Biochemist: A phenylalanine sits on a strand of our target, ubiquitin-conjugating enzyme E2 C, near a helix bearing methionines. The target's sequence is: MASQNRDPAAASVAAVRKGAEPCGGAARGPVGKRLQQELMILMTSGDKGISAFPESDNLFKWVGTIHGAAGTVYEDLRYKLSLEFPSGYPYNAPTVKFLTPCYHPNVDTQGNICLDILKDKWSALYDVRTILLSIQSLLGEPNIDSPLNTHAAELWKNPTAFKKYLQETYSKQVSSQDP

The starting design, a 66-residue minibinder, is: SRERRFDHMIRIFRRLMDTLLEEMGNDPRARRKFEEYLREVERRRGEIDPDELQEEFKEFVRELLQ

The two are predicted to dock like this:
């Protein structure tokens, strides 16, 4: 016995996606509304040392800021990040990269971040606030067992040497590039 | 450009505040506070750092919700 009913939502979604990309109206769909709500959460949460805001009227691209936590080698350092949200957000993870050069075991020279919640441990229940807090925590607690930057992972074992090298590279790279 | 960045921020601020005002039952007192705030921000066009403005807006929203 064949099904006579087709899911109209599935057919409707397919037809809509054949059209042009949304322009100037990125905030109109359910994903845009979700991102507006997340922005409100960030504006009201009071979390210290993290913030983010849309780069333009396109809510699918944000710039985040993370301050290194007190008591870590990153204390007093500030990093900007890009967050790019796919059309399947929140079921698909956003792409998050450092814009400010970041010397860290789990960050590469292109700003890519090795963090499980951005990949195979992503959950639709996570949000921008969770992402930024997790990256802030990662700065002070790297996963040295699977590094993207083996030099940084090895140097991490000597915190005094790590901090010295970090401060030197941050001063040189950030002052010459100011994203 | 920085001018375009500022304009985008103002548009996003308005969208966020429209959503917030709707959730608060469209309180006219809150609307007036928002409009007064945006006028003050506009007076500082070209003088305020965008990152500073973002932090300032967070504090404004927090106070508005009290």
């Amino acid at each position: 016995m064949a099904s006579q009913n087709r899911d109209p939502a599935a057919a409707s979604v397919a037809a809509v996606r054949k059209g042009a990309e949304p322009c100037g109206g990125a905030a109109r769909g359910p994903v845009g509304k979700r991102l507006q709500q997340e922005l409100m959460i960030l504006m009201t949460s009071g979390d210290k040392g993290i913030s983010a805001f849309p780069e333009s009227d396109n809510l699918f691209k944000w710039v985040g800021t993370i301050h290194g936590a007190a008591g870590t080698v990153y204390e007093d350092l500030r990093y900007k990040l890009s967050l790019e949200f796919p059309s399947g957000y929140p079921y698909n993870a956003p792409t998050v990269k450092f814009l400010t050069p970041c010397y860290h075991p789990n960050v590469d020279t292109q700003g890519n971040i090795c963090l499980d919640i951005l990949k195979d441990k992503w959950s639709a229940l996570y949000d921008v606030r969770t992402i930024l807090l997790s990256i802030q925590s990662l700065l002070g607690e790297p996963n040295i067992d699977s590094p993207l930057n083996t030099h940084a992972a090895e140097l991490w074992k000597n915190p005094t040497a790590f901090k010295k090298y970090l401060q030197e590279t941050y001063s040189k790279q950030v002052s010459s590039q100011d994203p | 450009s920085r001018e375009r960045r500022f304009d985008h921020m103002i548009r996003i601020f308005r969208r966020l505040m429209d959503t917030l005002l709707e959730e608060m039952g469209n309180d006219p007192r809150a609307r007036r506070k928002f409009e007064e705030y945006l006028r003050e921000v506009e007076r500082r066009r070209g003088e305020i750092d965008p990152d500073e403005l973002q932090e300032e807006f967070k504090e404004f929203v927090r106070e508005l919700l009290q």

How are its mutants judged?

Structural biologist: Every structure and every change in binding comes from a computer prediction, with nothing measured at the bench. Each mutant is compared with the working design, meaning the best one so far.

Biochemist: What happens with binder Asp51 to Glu, in helix 3?

Structural biologist: The starting design has no reliable placement on the target, so the aspartate's contacts are unknown. The mutant scores about level with it and is not kept. It cannot be placed either, so a longer acid apparently does little to settle the binder.

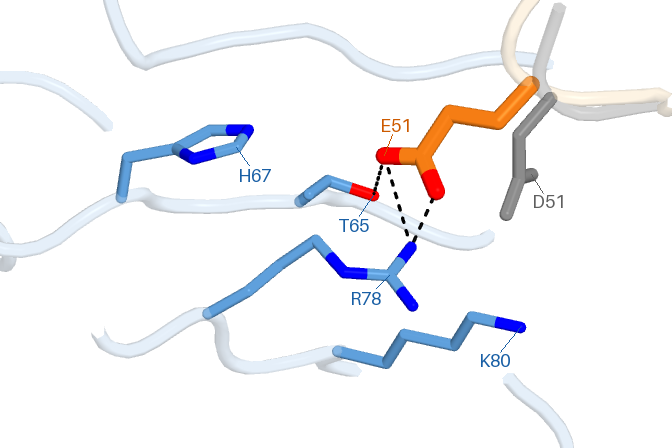
Binder Asp51 to Glu, with the old side chain in gray, the new in orange, and target Thr65, His67, Arg78 and Lys80 in blue. Here and below, any dashes link polar atoms that lie close in one sampled model; the description keeps to bonds found in a majority of the models.

Biochemist: And binder His8 to Tyr, in helix 1, together with Asp51 to Gln?

Structural biologist: Again the old contacts are unknown. Predicted binding is essentially unchanged, and the starting design stays. Tyr8 lies against target Glu55 and Ser56 and hydrogen-bonds to that glutamate's backbone, while Gln51 grazes target Ser51 and Thr65. These contacts bring no evident benefit.

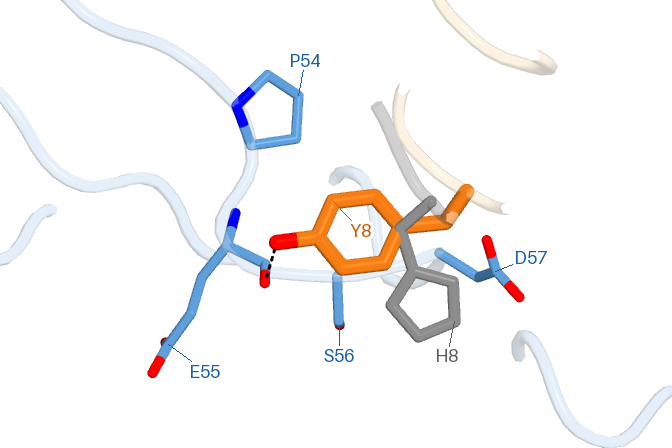
Binder His8 to Tyr, with target Pro54, Glu55, Ser56 and Asp57.

Biochemist: What about binder Ile12 to Val in helix 1, with Val61 to Leu in helix 3?

Structural biologist: Neither original residue has contacts we can trust. This mutant scores far above the start and becomes the working design. Val12 rests on target Phe53, the phenylalanine you mention, and Leu61 brushes Met43 and Thr44 on the target helix. Trimming one hydrophobic side chain and lengthening another may let the helices seat better, but neither substitution can be credited alone.

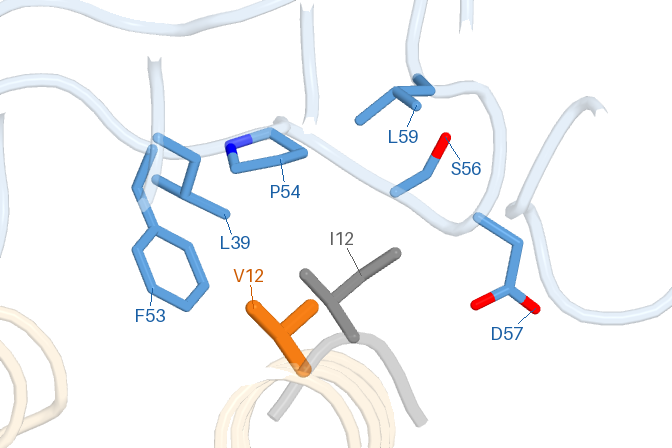
Binder Ile12 to Val, with target residues including Leu39, Phe53 and Pro54.

Biochemist: How does binder Arg15 to Met, in helix 1, fare?

Structural biologist: The arginine has no lasting contact with the target, yet the modelled interaction gets much weaker. Met15 packs against target Gln36 and Leu59. Binder Thr19 trades target Met40 for a hydrogen bond to Gln36, and binder Asp51 loses its salt bridge to target Lys80. The new packing may draw the binder away from a better arrangement.

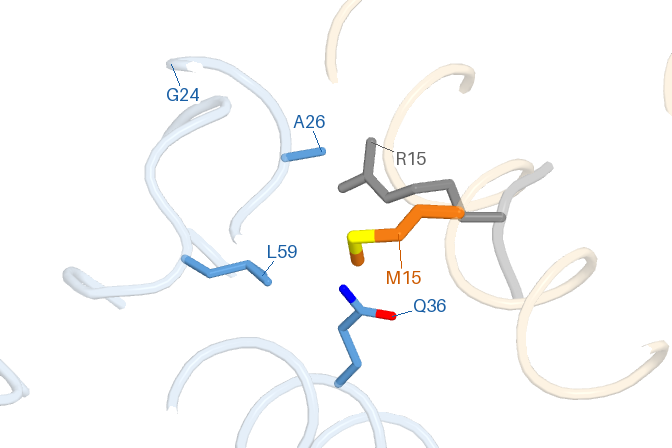
Binder Arg15 to Met, with target Gly24, Ala26, Gln36 and Leu59.

Biochemist: What does binder Gln54 to Trp do, in helix 3?

Structural biologist: The glutamine lies against target Phe53. Replacing it is predicted to impair binding severely, and the binder no longer has a dependable placement. Aromatic rings often pair well, but there is probably too little room for an indole here.

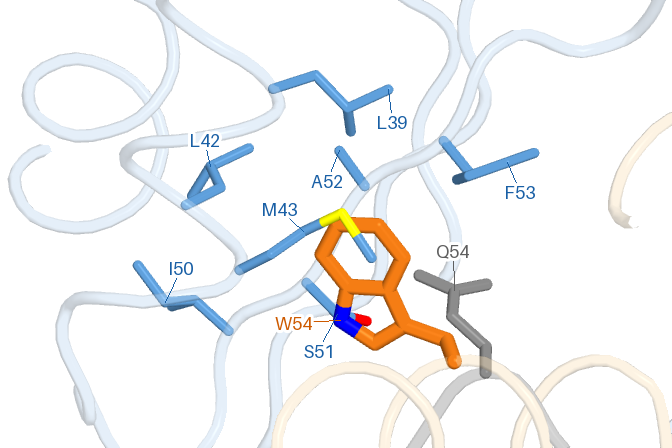
Binder Gln54 to Trp, with target residues including Leu42, Met43 and Phe53.

Biochemist: And binder Asp51 to Glu, now in the working design with Val12 and Leu61?

Structural biologist: Here the aspartate forms salt bridges with Arg78 and Lys80 on a target strand. The mutant scores below the working design. Glutamate keeps the same partners, so the contacts don't explain the drop, though a more flexible side chain may cost more to hold still.

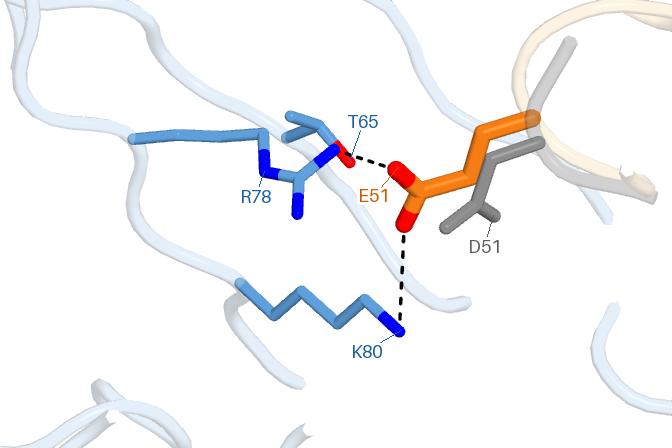
Binder Asp51 to Glu, with target Thr65, Arg78 and Lys80.

Biochemist: What about Lys58 to Ser plus Arg62 to Tyr, both in the binder's helix 3?

Structural biologist: Lys58 lies along target Met43 and hydrogen-bonds to the backbone of target Ile50, while Arg62 skims target Thr44 and Gly46. The modelled interaction becomes far weaker. Ser58 still meets Met43 but loses the hydrogen bond, and Tyr62 only grazes Thr44. Binder His8 and Thr19 also lose contacts. Lysine's reach may be what is missed, although the substitutions are not separated.

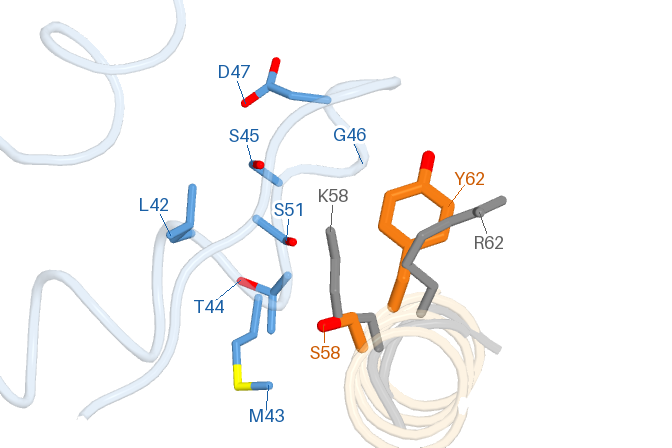
Binder Lys58 to Ser and Arg62 to Tyr, with target residues including Met43, Thr44 and Gly46.

Biochemist: What comes of binder Leu61 to Ile?

Structural biologist: The leucine makes only light contact with target Met43 and Thr44, but the mutant scores far below the working design. Isoleucine touches the same residues just as lightly, so the contacts offer no explanation. Like the original valine, it branches at the beta carbon, which may suit this helical position poorly.

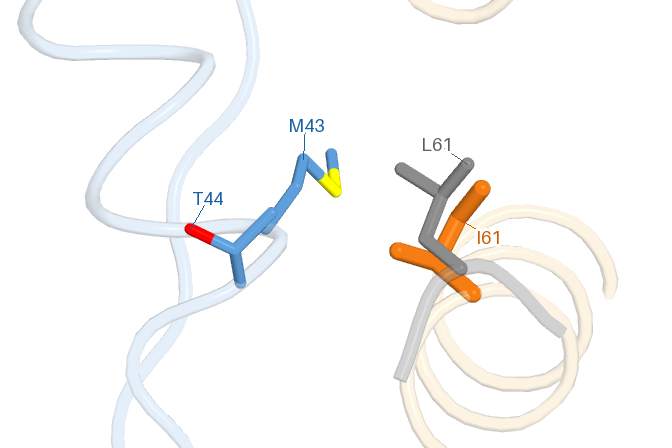
Binder Leu61 to Ile, with target Met43 and Thr44.

Biochemist: And binder Phe57 to Tyr with Leu65 to Lys, in the same helix?

Structural biologist: Phe57 sits against target Met43, and Leu65 against target Thr44. Together the substitutions are predicted to impair binding greatly. The new residues keep those partners, and binder Arg62 adds packing with target Thr44 and Gly46. A hydroxyl or a charge may be costly to shield from water here, but either could be responsible.

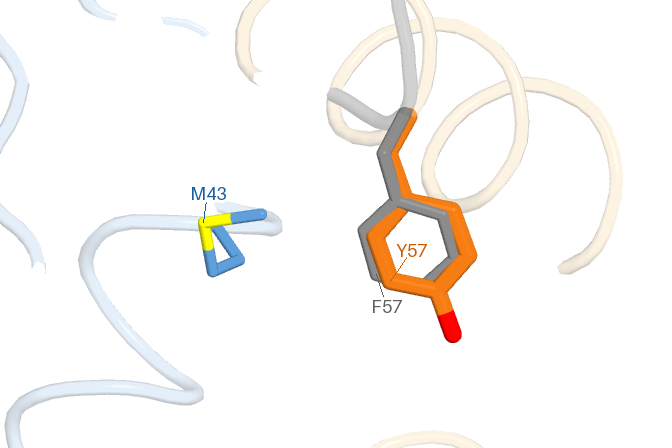
Binder Phe57 to Tyr, with target Met43.

Biochemist: Back in the binder's helix 1, what about Met9 to Asn?

Structural biologist: The methionine packs against target Phe53. With asparagine the modelled interaction gets stronger, so Asn9 joins Val12 and Leu61 in the working design. It still touches Phe53, while binder His8 loses hydrogen bonds to target Asp57 and the backbone of target Ser56. The contacts don't account for the gain; perhaps a shorter side chain fits more easily beside the ring.

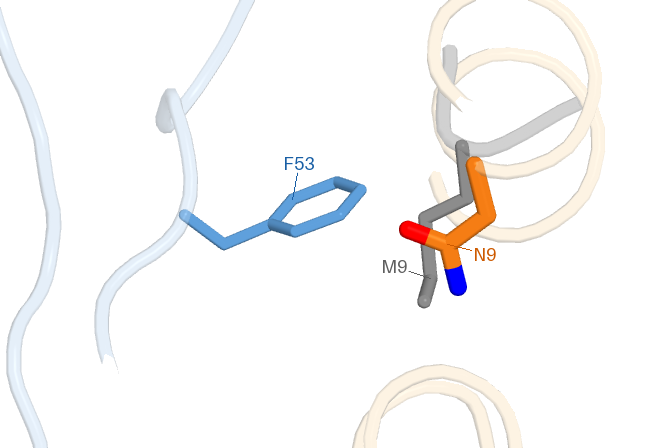
Binder Met9 to Asn, with target Phe53.

Biochemist: How does binder Arg15 to Met do on that background, alongside Glu59 to Gln in helix 3?

Structural biologist: Arg15 now just reaches target Gln36, and Glu59 has no consistent partner on the target. The mutant scores below the working design. Gln59 stays unengaged, Met15 again meets target Gln36 and Leu59, and the binder shifts. Its Thr19 leaves target Met40 and its Asp51 parts from target Lys80. That repeated pattern points to the methionine as the likely cause.

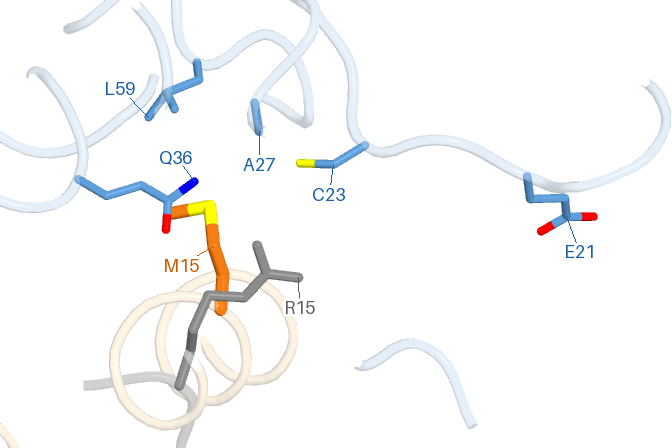
Binder Arg15 to Met, with target residues including Ala27, Gln36 and Leu59.

Biochemist: And binder Phe13 to Met, in helix 1?

Structural biologist: Phe13 leans on target Phe53. Predicted binding hardly changes, and the working design stays as it is. Met13 keeps the contact while the binder shifts: its Leu16 gains target Met43, its Phe57 loses that residue, and its Arg11 gives up a salt bridge to target Asp57. Gains and losses may cancel, and a ring seems dispensable here.

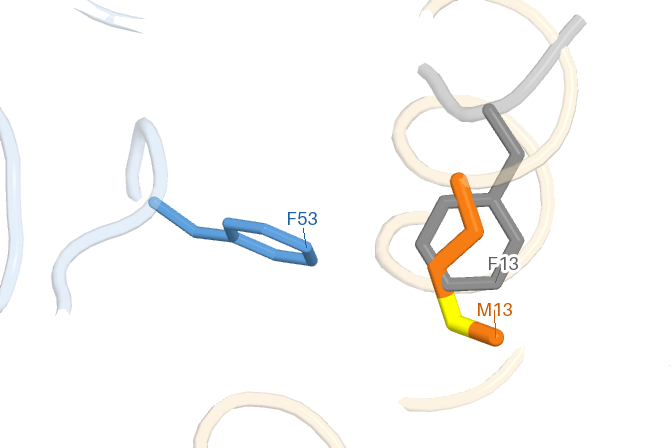
Binder Phe13 to Met, with target Phe53.

Biochemist: What happens with binder His8 to Ala?

Structural biologist: The histidine spans target Phe53, Pro54, Glu55 and Ser56, where the strand runs into a loop, and hydrogen-bonds to the proline's backbone. The modelled interaction gets much weaker. Ala8 reaches only Ser56, and binder Asn9 comes off Phe53. Despite new contacts further along helix 1, a methyl group probably cannot replace the ring's broad surface and hydrogen bond.

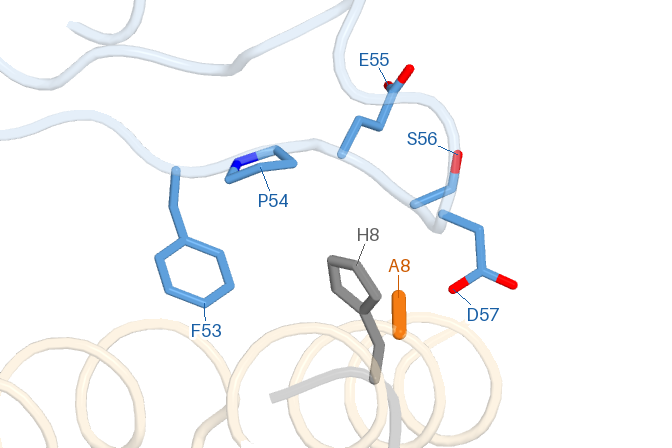
Binder His8 to Ala, with target Phe53 through Asp57.

Biochemist: What about binder Arg15 to Lys combined with Gln54 to Tyr?

Structural biologist: Arg15 grazes target Gln36, and Gln54 rests on target Phe53. This mutant scores far below the working design and cannot be placed with confidence. Given the tryptophan result, I suspect crowding at binder position 54, though the lysine may contribute.

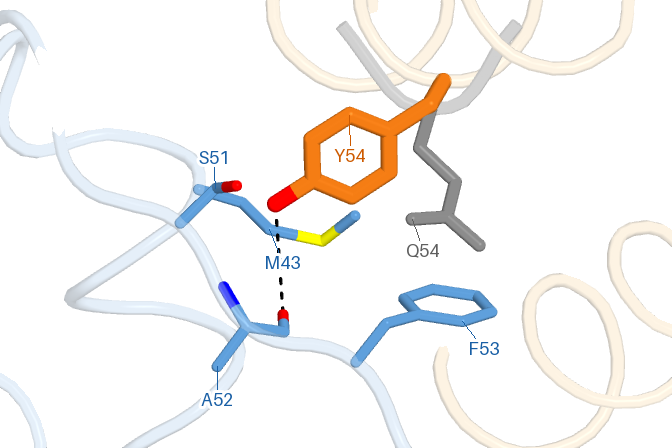
Binder Gln54 to Tyr, with target Met43, Ser51, Ala52 and Phe53.

Biochemist: And binder Leu20 to Ala in helix 1, with Arg62 to His in helix 3?

Structural biologist: Leu20 packs against target Met40, while Arg62 has only a glancing contact with target Gly46. The pair is predicted to impair binding. Ala20 scarcely reaches Met40. His62 settles against Gly46 and hydrogen-bonds to the target backbone at Thr44, and binder Lys58 gains a similar bond at target Asp47. The lost hydrophobic packing may outweigh these additions, but neither substitution is tested alone.

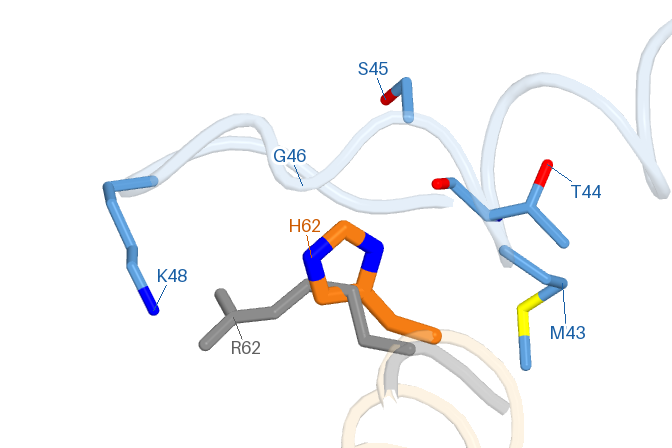
Binder Arg62 to His, with target residues including Thr44, Ser45 and Gly46.

Biochemist: What does binder Leu16 to Phe do, in helix 1?

Structural biologist: The leucine nestles against Leu39 and Met40 on the target helix. With phenylalanine the modelled interaction is far weaker, and the binder's position becomes uncertain. The larger, rigid ring probably does not fit the space that leucine fills.

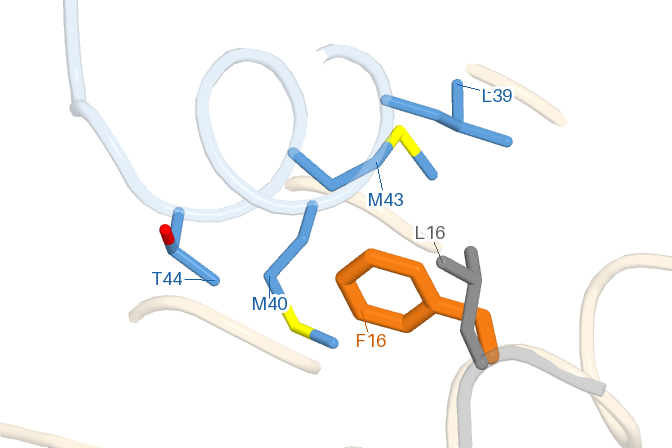
Binder Leu16 to Phe, with target Leu39, Met40, Met43 and Thr44.

Biochemist: Which design comes out best overall?

Structural biologist: The one carrying Met9 to Asn, Ile12 to Val and Val61 to Leu. It scores far above the start, and its interface is confidently predicted. Its sequence is: SRERRFDHNIRVFRRLMDTLLEEMGNDPRARRKFEEYLREVERRRGEIDPDELQEEFKEFLRELLQ

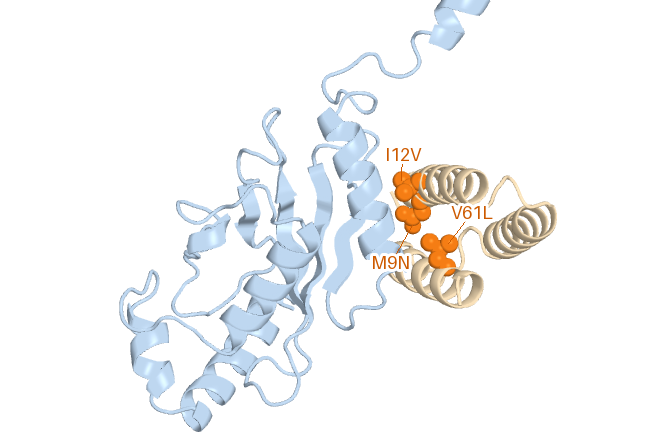
The final complex, with the target in pale blue, the binder in pale orange, and the substituted binder side chains Asn9, Val12 and Leu61 as orange spheres.

Biochemist: So what does this target want from a binder?

Structural biologist: The predictions favor a close fit around target Phe53, supplied by binder His8, Asn9, Val12, Phe13 and Gln54. Position 8 seems to want a ring that can hydrogen-bond, position 9 prefers asparagine to methionine, and position 13 accepts phenylalanine or methionine.

Along the target helix, they favor mostly hydrophobic cover. Binder Leu16, Thr19 and Leu20 meet target Met40, binder Phe57 and Lys58 meet target Met43, and binder Leu61 and Leu65 meet target Thr44. Polar contacts complete the modelled interface: binder Asp51 pairs with target Lys80 and binder Arg11 with target Asp57, while binder Glu55 hydrogen-bonds to target Ser51 and the long Lys58 reaches the backbone of target Ile50.

In the binder, the predictions argue against large aromatics at 16 and 54, methionine at 15, alanine at 8, isoleucine at 61 and a longer acid at 51. Less certainly, since the evidence comes from paired substitutions, they discourage shortening 20 or 58 and making 57 or 65 more polar.